Design review of an antibody Fv against ribosomal protein uL23

The target is bacterial uL23, a protein of the large ribosomal subunit. The site is a surface of helices and loops that mixes charged and hydrophobic side chains.

Target sequence: MKDPRDIIIAPHISERSMMDMEEKGWYTFKVALKSNKTEIKSAIEEIFDVAVEKVTTNRMPGKKRRMGHTQGRTPKWKKARVKLAEGDRIEIFEGV

Starting design: VH: QVQLVQSGAEVKKPGASVKVSCRASGYIFTFLAISWVRQAPGQGLEWMGWIDPKSGETDYSQKLQGRVTMTTDTSTNTVYMELRTLQSDDTAVYYCARTRLLQYGGHYVLRISVWGQGTTVTVSS VL: DVVMTQSPLSLPVTLGQPASISCRSSQSDPDDKGNNGLNWFQQGPGQSPRRLIYKTTYRDSGVPDRFSGSGSGTDFTLKISRVEAEDVGVYYCMQGVNGQATFGGGTKVEIK

The two are predicted to dock like this:
Amino acid sequence: MKDPRDIIIAPHISERSMMDMEEKGWYTFKVALKSNKTEIKSAIEEIFDVAVEKVTTNRMPGKKRRMGHTQGRTPKWKKARVKLAEGDRIEIFEGV
Amino acid sequence: QVQLVQSGAEVKKPGASVKVSCRASGYIFTFLAISWVRQAPGQGLEWMGWIDPKSGETDYSQKLQGRVTMTTDTSTNTVYMELRTLQSDDTAVYYCARTRLLQYGGHYVLRISVWGQGTTVTVSS
Amino acid sequence: DVVMTQSPLSLPVTLGQPASISCRSSQSDPDDKGNNGLNWFQQGPGQSPRRLIYKTTYRDSGVPDRFSGSGSGTDFTLKISRVEAEDVGVYYCMQGVNGQATFGGGTKVEIK
Repeated sequence: MKDPRDIIIAPHISERSMMDMEEKGWYTFKVALKSNKTEIKSAIEEIFDVAVEKVTTNRMPGKKRRMGHTQGRTPKWKKARVKLAEGDRIEIFEGV
Repeated sequence: QVQLVQSGAEVKKPGASVKVSCRASGYIFTFLAISWVRQAPGQGLEWMGWIDPKSGETDYSQKLQGRVTMTTDTSTNTVYMELRTLQSDDTAVYYCARTRLLQYGGHYVLRISVWGQGTTVTVSS
Repeated sequence: DVVMTQSPLSLPVTLGQPASISCRSSQSDPDDKGNNGLNWFQQGPGQSPRRLIYKTTYRDSGVPDRFSGSGSGTDFTLKISRVEAEDVGVYYCMQGVNGQATFGGGTKVEIK
């Protein structure tokens, strides 16, 4: 298994992801593009010592970038959402 | 991979102090606490206390309160445990162990996950 | 003060047979959001403890599925469905409530 820190790249913070965390206990991360749900679950559990009940993933398209008459894109990335077992929390999303 | 690496064995005389280090790697040091647990020869595990490196908060077992001090150095991801006024019954293997603290209401609940390799402290005259 | 009582103290088992270790706490976990407090550890001869189970039923990463935890309230059980030679060692339960960790006295598992 790869180093968990190579799988979990960064927390993904937006108004929507923060609402999902507070209301539903779902935490959102940017993860390695080639990672799978099993690797993501194990990485989160090892890094934060929490129990993960569910993982969903989405491939995200790059953002369109405009430069006069041409368009480009930022790189693709993978978004992971993880649901923690009741009572478990990840405090990094709480402004640390 | 999460690792806790401890300093080497120590031999001390009664009345002395010992300071054991525990260097953490493989996770973000300030995200989780560190407990110290000791094991006398042929005996079970005895929890000594924990320290939260983010806040510097500590909680010590009642038996050791007043003799133990835990500190951190966040620049080196290291926790220190100092036990003072050593006696022969302090002879033990001392472990650091990564600890998840969850604050619920007015108290903490905790669980322990990854353990260091242990540090043998021998107290003899 | 929490007291954790393990039984049996010594558990000789035959290879391939099941084993069961019991742990009783003097105090229920006050956190009603989930059973957060009970851990099981395995300590092989001359080794550091290794976590097997946390939150009563969750296996730690890399722990074989022949290990399972169960229980609620004050009564908890660790089961090994088919004992293997590498399972020899001392097993400890631990409850982490009221800001303190309390270990059971240990159960020594040996092969007959």

Numbering runs sequentially along each chain. Binder residues are marked VH or VL, and unmarked residues belong to the target. The starting design sits against the stretch from E46 to A51 and a second one from E86 to I92. Every structure and effect described here is computed, not measured. Each mutant is built from and compared with the template, the best design so far, which is initially the starting design.

The first mutant combines K to Y at VH position 54, which has no stable target contact, with K to R at VL position 33, which rests against E86. The calculation strongly disfavors it and finds no reliable pose. The sparse contacts at these positions do not explain so large a loss.

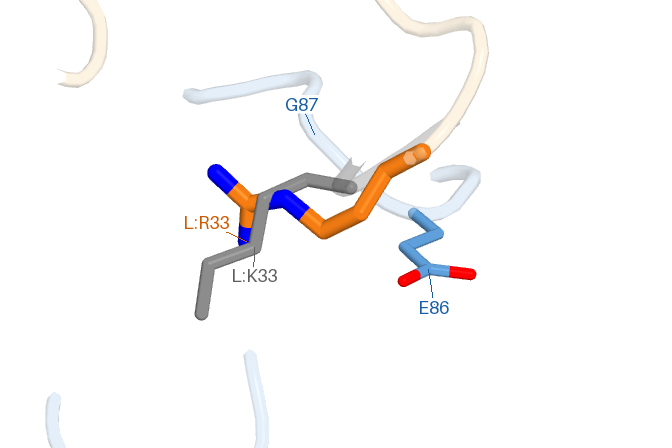
K to R at VL position 33, with the old side chain gray, the new one orange and target E86 and G87 blue. In every panel, a dashed line is a polar contact in that particular model; the text counts only contacts that most of the models share.

In CDR-H3, VH R111 forms salt bridges with D49 and D88 and hydrogen bonds to the D49 backbone. R to G at this position is predicted to diminish binding sharply, and the complex can no longer be modelled with confidence. The arginine probably anchors the antibody by linking carboxylates from both stretches of the site.

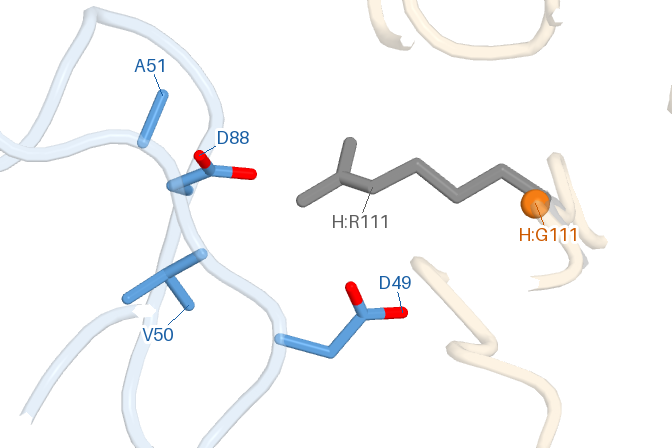
R to G at VH position 111, with target D49, V50, A51 and D88.

The next mutant has R to F at VH position 100 and Y to L at VL position 54. The arginine lies against D49 and hydrogen bonds to the R89 backbone, while the framework tyrosine contacts A51. This is a much poorer predicted binder, with an uncertain pose. Phenylalanine offers neither a charge nor a side-chain hydrogen bond donor, a plausible cause, though the leucine may contribute.

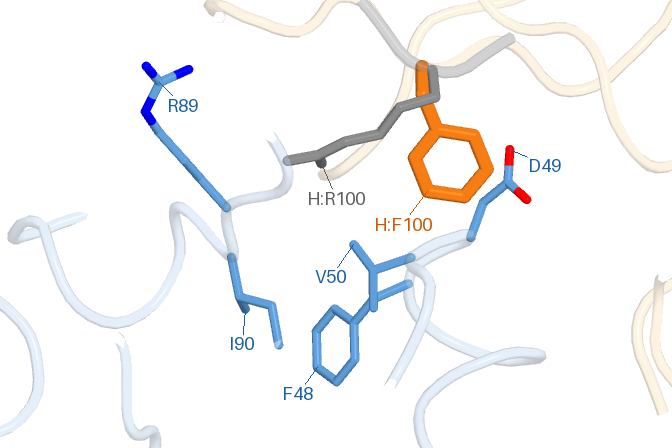
R to F at VH position 100, laid onto the template's pose, with target F48, D49 and R89.

VH F31, in CDR-H1, nestles against F48 and I92. With F to S at position 31 alone, the design underperforms badly in silico and has no dependable placement. In this template, the ring seems to supply hydrophobic contact that a small polar side chain cannot.

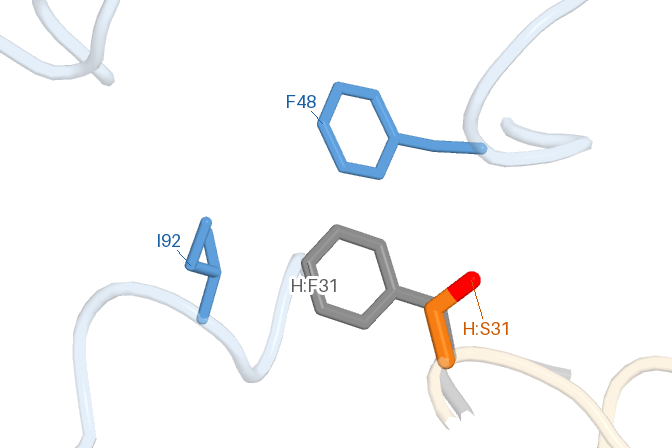
F to S at VH position 31, laid onto the template's pose, with target F48 and I92.

L to I at VH position 102 alters a CDR-H3 residue that grazes G87, D88 and R89, and comes with K to D at VL position 33, the CDR-L1 neighbor of E86. Predicted binding is greatly diminished, and no clear pose emerges. Repulsion between the new aspartate and E86 is plausible, but cannot be separated from the change in branching at VH 102.

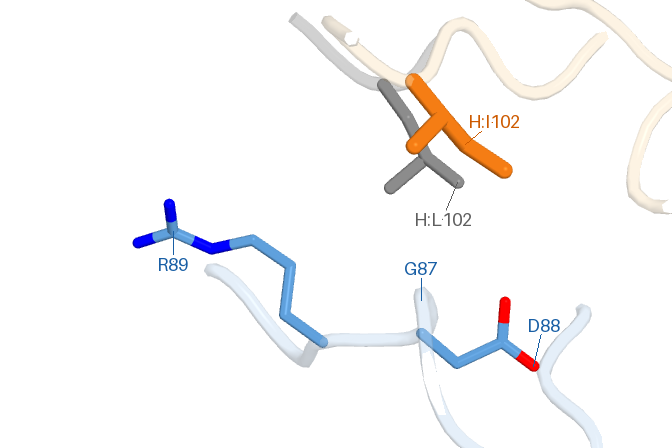
L to I at VH position 102, with target G87, D88 and R89.

Another mutant pairs F to L at VH position 31 with R to W at VH position 111, replacing the partner of F48 and I92 and that of D49 and D88. It is heavily disfavored by the calculation, which leaves the pose unresolved. Tryptophan, like glycine, cannot form salt bridges, and that could account for the result whatever the leucine does.

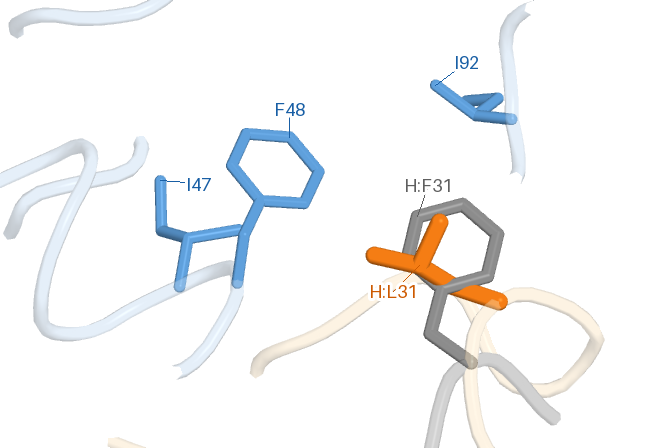
F to L at VH position 31, with target I47, F48 and I92.

G to S at VH position 26, in CDR-H1, and Y to W at VH position 104, in CDR-H3, enlarge residues that only brush R5 and R89, respectively. The mutant is a poorer predicted binder, by less than the preceding ones, and its placement is unreliable. Such faint contacts offer little explanation, although loop shape could be affected.

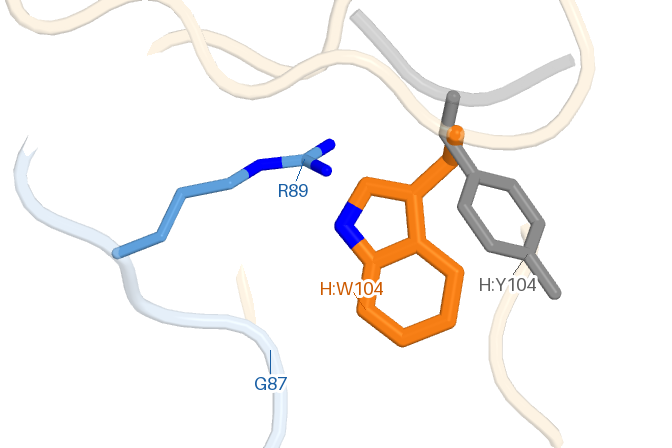
Y to W at VH position 104, with target G87 and R89.

R to K at VH position 111 keeps a positive charge at the contact with D49 and D88, while Y to L at VL position 58 removes a CDR-L2 ring from A51. Together they underperform by a wide margin in silico, with no trustworthy pose. Lysine may lack the reach and forked hydrogen bonding of arginine, but the lost tyrosine could also matter.

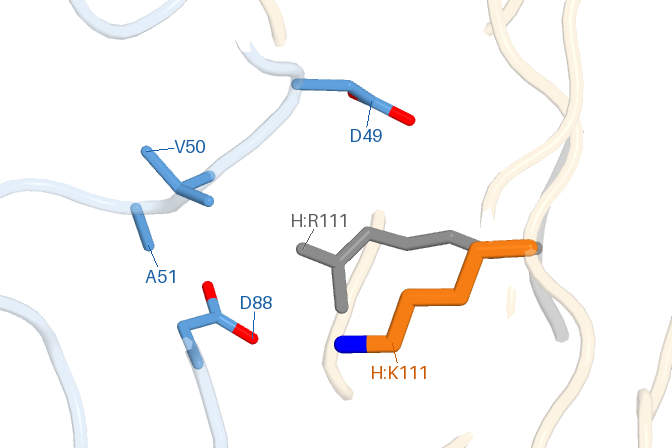
R to K at VH position 111, laid onto the template's pose, with target D49 and D88.

VL N35, in CDR-L1, makes no consistent contact with the target. N to K at this position is predicted to boost binding, and the mutant becomes the template. The lysine lies along E86 and G87 and forms a salt bridge with E86. Its length and charge appear to let it engage an acidic loop that asparagine does not reach.

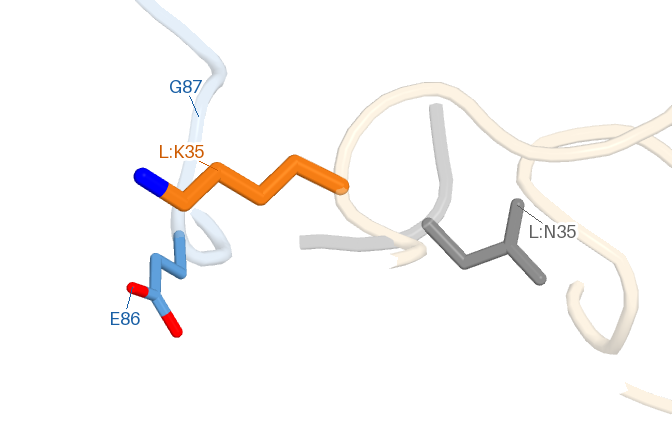
N to K at VL position 35, with target E86 and G87.

R to K at VH position 100 is combined with Y to M at VL position 54. In the template, the arginine touches D49 and V50 and bonds to the R89 backbone, and the tyrosine meets A51. The calculation favors the pair, and both are carried forward. VH K100 hydrogen bonds to the backbones of F48 and R89 while staying against D49, and VL M54 covers V50 as well as A51, although VH L32 loses its contact with F48. The slimmer, flexible side chains may fit more closely, but neither can be credited alone.

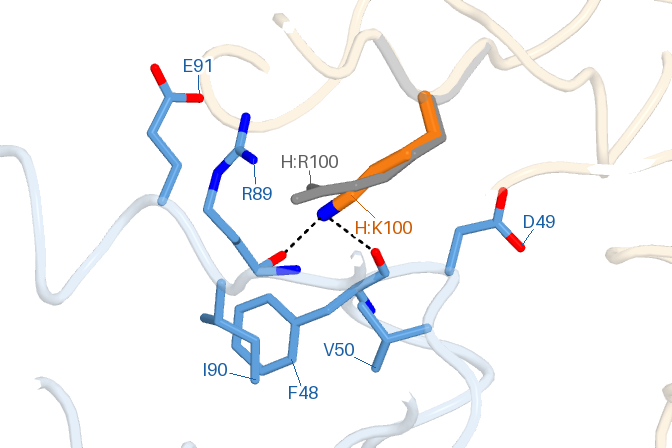
R to K at VH position 100, with target F48, D49, V50 and R89.

R to Q at VH position 111 neutralizes the partner of D49 and D88, and M to V at VL position 54 shortens the side chain over V50 and A51. The result is a far poorer predicted binder that cannot be confidently placed. Lost salt bridges are again the likely cause, perhaps compounded by the shorter reach of valine.

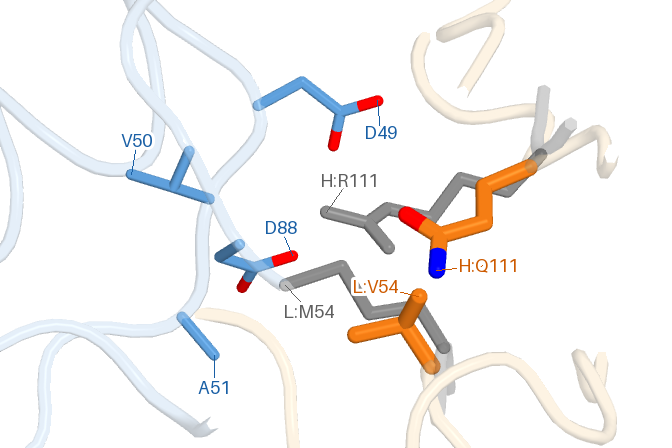
R to Q at VH position 111 and M to V at VL position 54, with target D49, V50, A51 and D88.

F to K at VH position 31 replaces the ring on F48 and I92, alongside S to Y at VH position 113, a CDR-H3 residue just touching D49. This mutant underperforms in silico. VH K31 only skims E91 and I92, while VH Y113 settles against D49. Hydrogen bonds appear from the VH Q1 backbone to D3 and from VL Y58 to K41 and E45. These gains may fail to make up for the lost hydrophobic contact, though either substitution could be responsible.

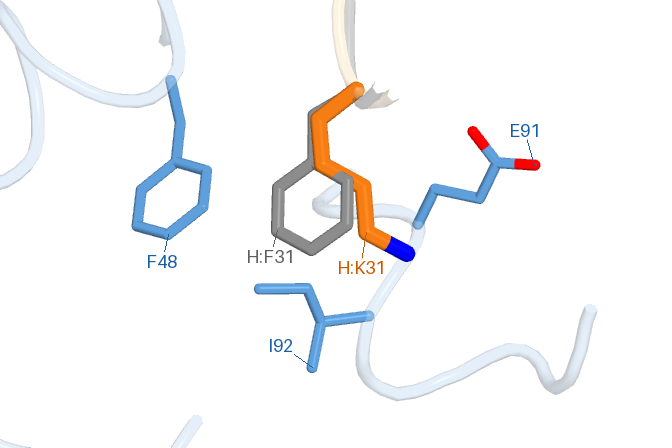
F to K at VH position 31, with target F48, E91 and I92.

Y to W at VH position 27 changes a CDR-H1 residue in light contact with R5 and I47, and L to N at VH position 102 changes one that grazes G87, D88 and R89. Predicted binding is essentially unchanged, so the template stays. Both new side chains remain marginal. VH L32 regains F48 and VH K54 forms a salt bridge with E94, perhaps offsetting the hydrogen bonds lost from VH V2 to E46 and from VH K100 to F48.

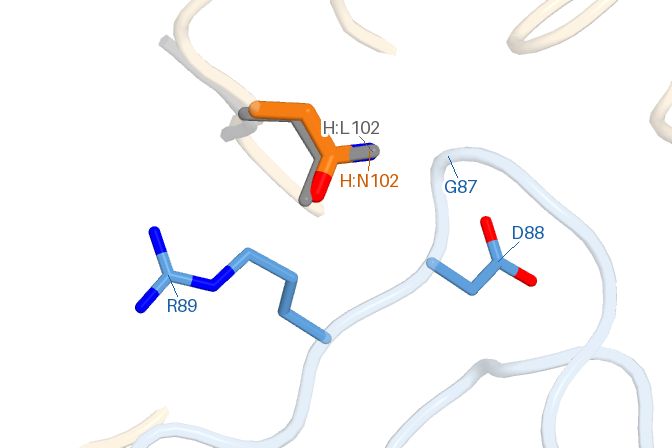
L to N at VH position 102, with target G87, D88 and R89.

K to T at VH position 100 shortens the side chain that lies on D49 and bonds to the F48 and R89 backbones. The calculation strongly disfavors this single substitution. Threonine still touches D49 and even hydrogen bonds to it, but the backbone bonds disappear. The position seems to need a long, positively charged donor.

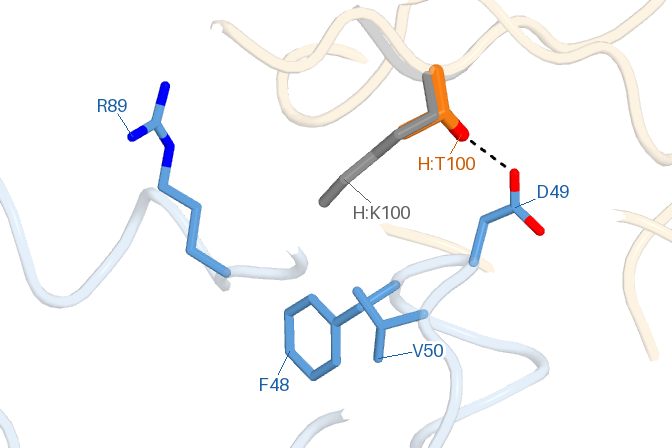
K to T at VH position 100, with target F48, D49, V50 and R89.

VL K55, in CDR-L2, contacts A51, bonds to the E86 backbone and forms a salt bridge with D88. K to S at this position leaves predicted binding about level and is not kept. The serine has no lasting contact, but VL Y58 gains hydrogen bonds to K41 and E45 and leans on E45. That may compensate, or VH R111 may be partner enough for D88.

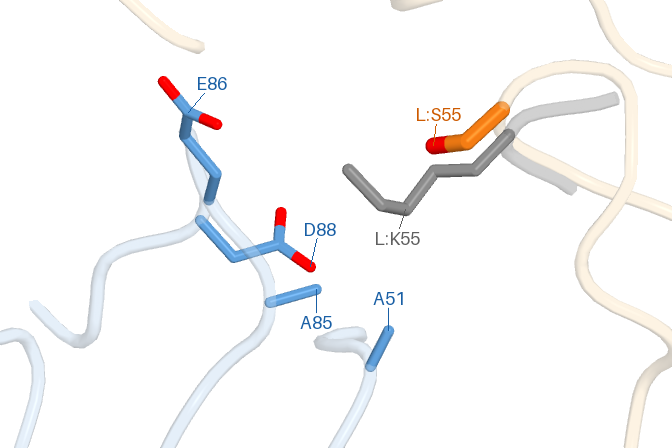
K to S at VL position 55, with target A51, A85, E86 and D88.

Within CDR-H3, R to V at VH position 98 is paired with Y to F at VH position 104. The arginine hydrogen bonds to the backbones of E46 and I47, and the tyrosine, in this template, to that of G87. The substitutions are predicted to diminish binding greatly. VH V98 makes no stable contact, and VH F104 only brushes G87 and R89. Removing these donors probably explains the loss, in unknown proportions.

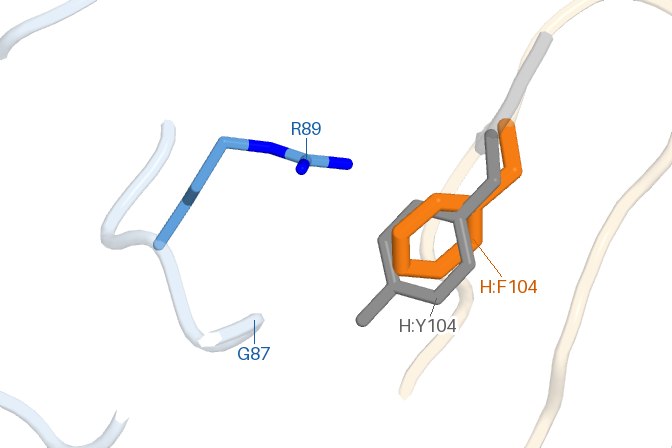
Y to F at VH position 104, with target G87 and R89.

F to S at VH position 31 again removes the ring from F48 and I92, now with D to N at VH position 52, a CDR-H2 residue without steady contact. This mutant is a better predicted binder and becomes the template. Neither new residue holds onto the target, but VH Y27 now rests on I47, VH I28 rests on I92, and VL Y58 hydrogen bonds to K41. CDR-H1 may resettle so that its other residues take over the hydrophobic role, and dropping a negative charge may suit this acidic site. Since both the template and VH 52 differ from the earlier serine mutant, the cause of the reversal is not isolated.

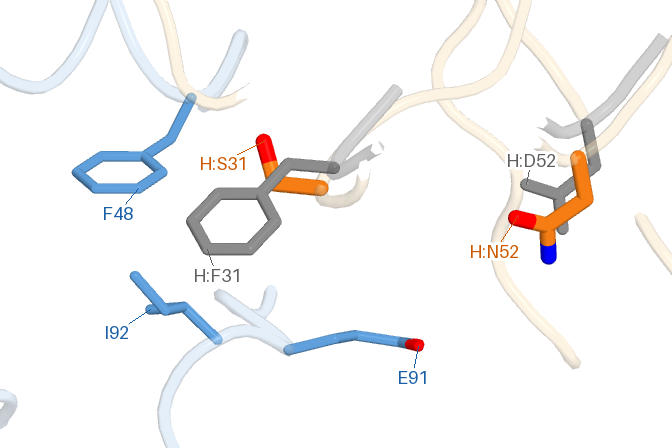
F to S at VH position 31 and D to N at VH position 52, with target F48, E91 and I92.

R to V at VH position 111 and S to L at VH position 113 put hydrocarbon in place of the salt bridges to D49 and D88 and a glancing contact with D49. The mutant underperforms severely in silico and yields no credible pose, consistent with a need for arginine between those carboxylates.

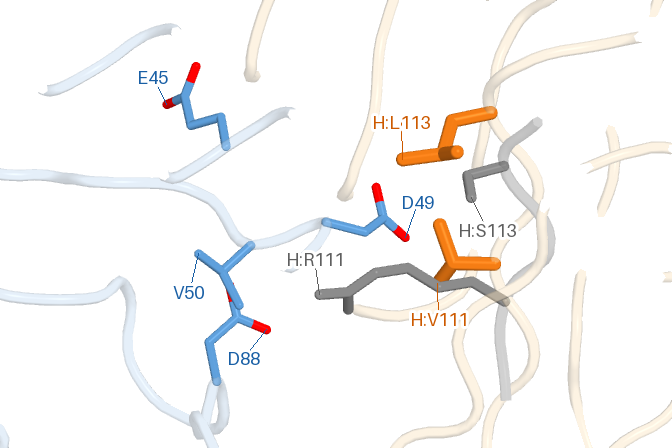
R to V at VH position 111 and S to L at VH position 113, with target E45, D49, V50 and D88.

The best design overall carries VH S31, VH N52, VH K100, VL K35 and VL M54. It is a far better predicted binder than the starting design, although its modelled interface is only moderately confident.

Final design: VH: QVQLVQSGAEVKKPGASVKVSCRASGYIFTSLAISWVRQAPGQGLEWMGWINPKSGETDYSQKLQGRVTMTTDTSTNTVYMELRTLQSDDTAVYYCARTKLLQYGGHYVLRISVWGQGTTVTVSS VL: DVVMTQSPLSLPVTLGQPASISCRSSQSDPDDKGKNGLNWFQQGPGQSPRRLIMKTTYRDSGVPDRFSGSGSGTDFTLKISRVEAEDVGVYYCMQGVNGQATFGGGTKVEIK

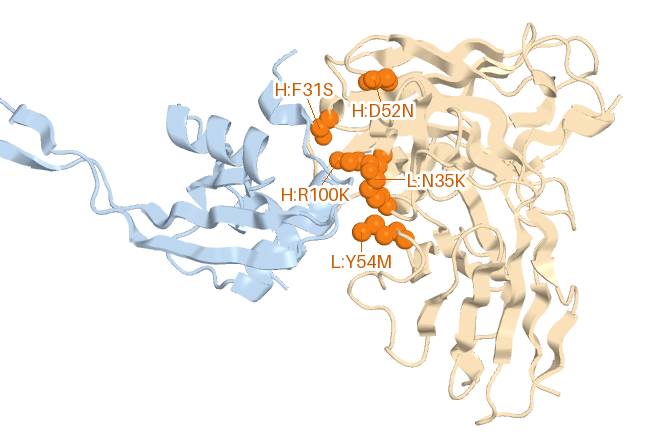
The final complex, with the target pale blue, the binder pale orange and side chains that differ from the start as orange spheres.

The predictions favor a binder that meets D49, E86 and D88 with long, positively charged side chains and donates hydrogen bonds to the exposed target backbone. CDR-H3 appears to carry the interface. Arginine is preferred at VH 111, since every mutant replacing it is strongly disfavored, although only glycine is tested alone. VH 100 suits lysine or arginine, and VH R98 and VH Y104 are best kept as a pair of donors to the backbone. Lysine at VL 35 extends the interface to E86 and G87, though its salt bridge is absent from the final model. VL R51 pairs with D49 but is untested, while VL K55 can give way to serine despite its contacts.

Around this polar core, the favored designs place methionine at VL 54 over V50 and A51, and cover I47, F48 and I92 with hydrophobic CDR-H1 residues, finally VH Y27, VH L32 and VH I28. The predictions argue against short or uncharged residues at VH 100 and VH 111 and, less certainly, against acidic residues facing E86 or removing VH F31 when no neighbor takes over its contact.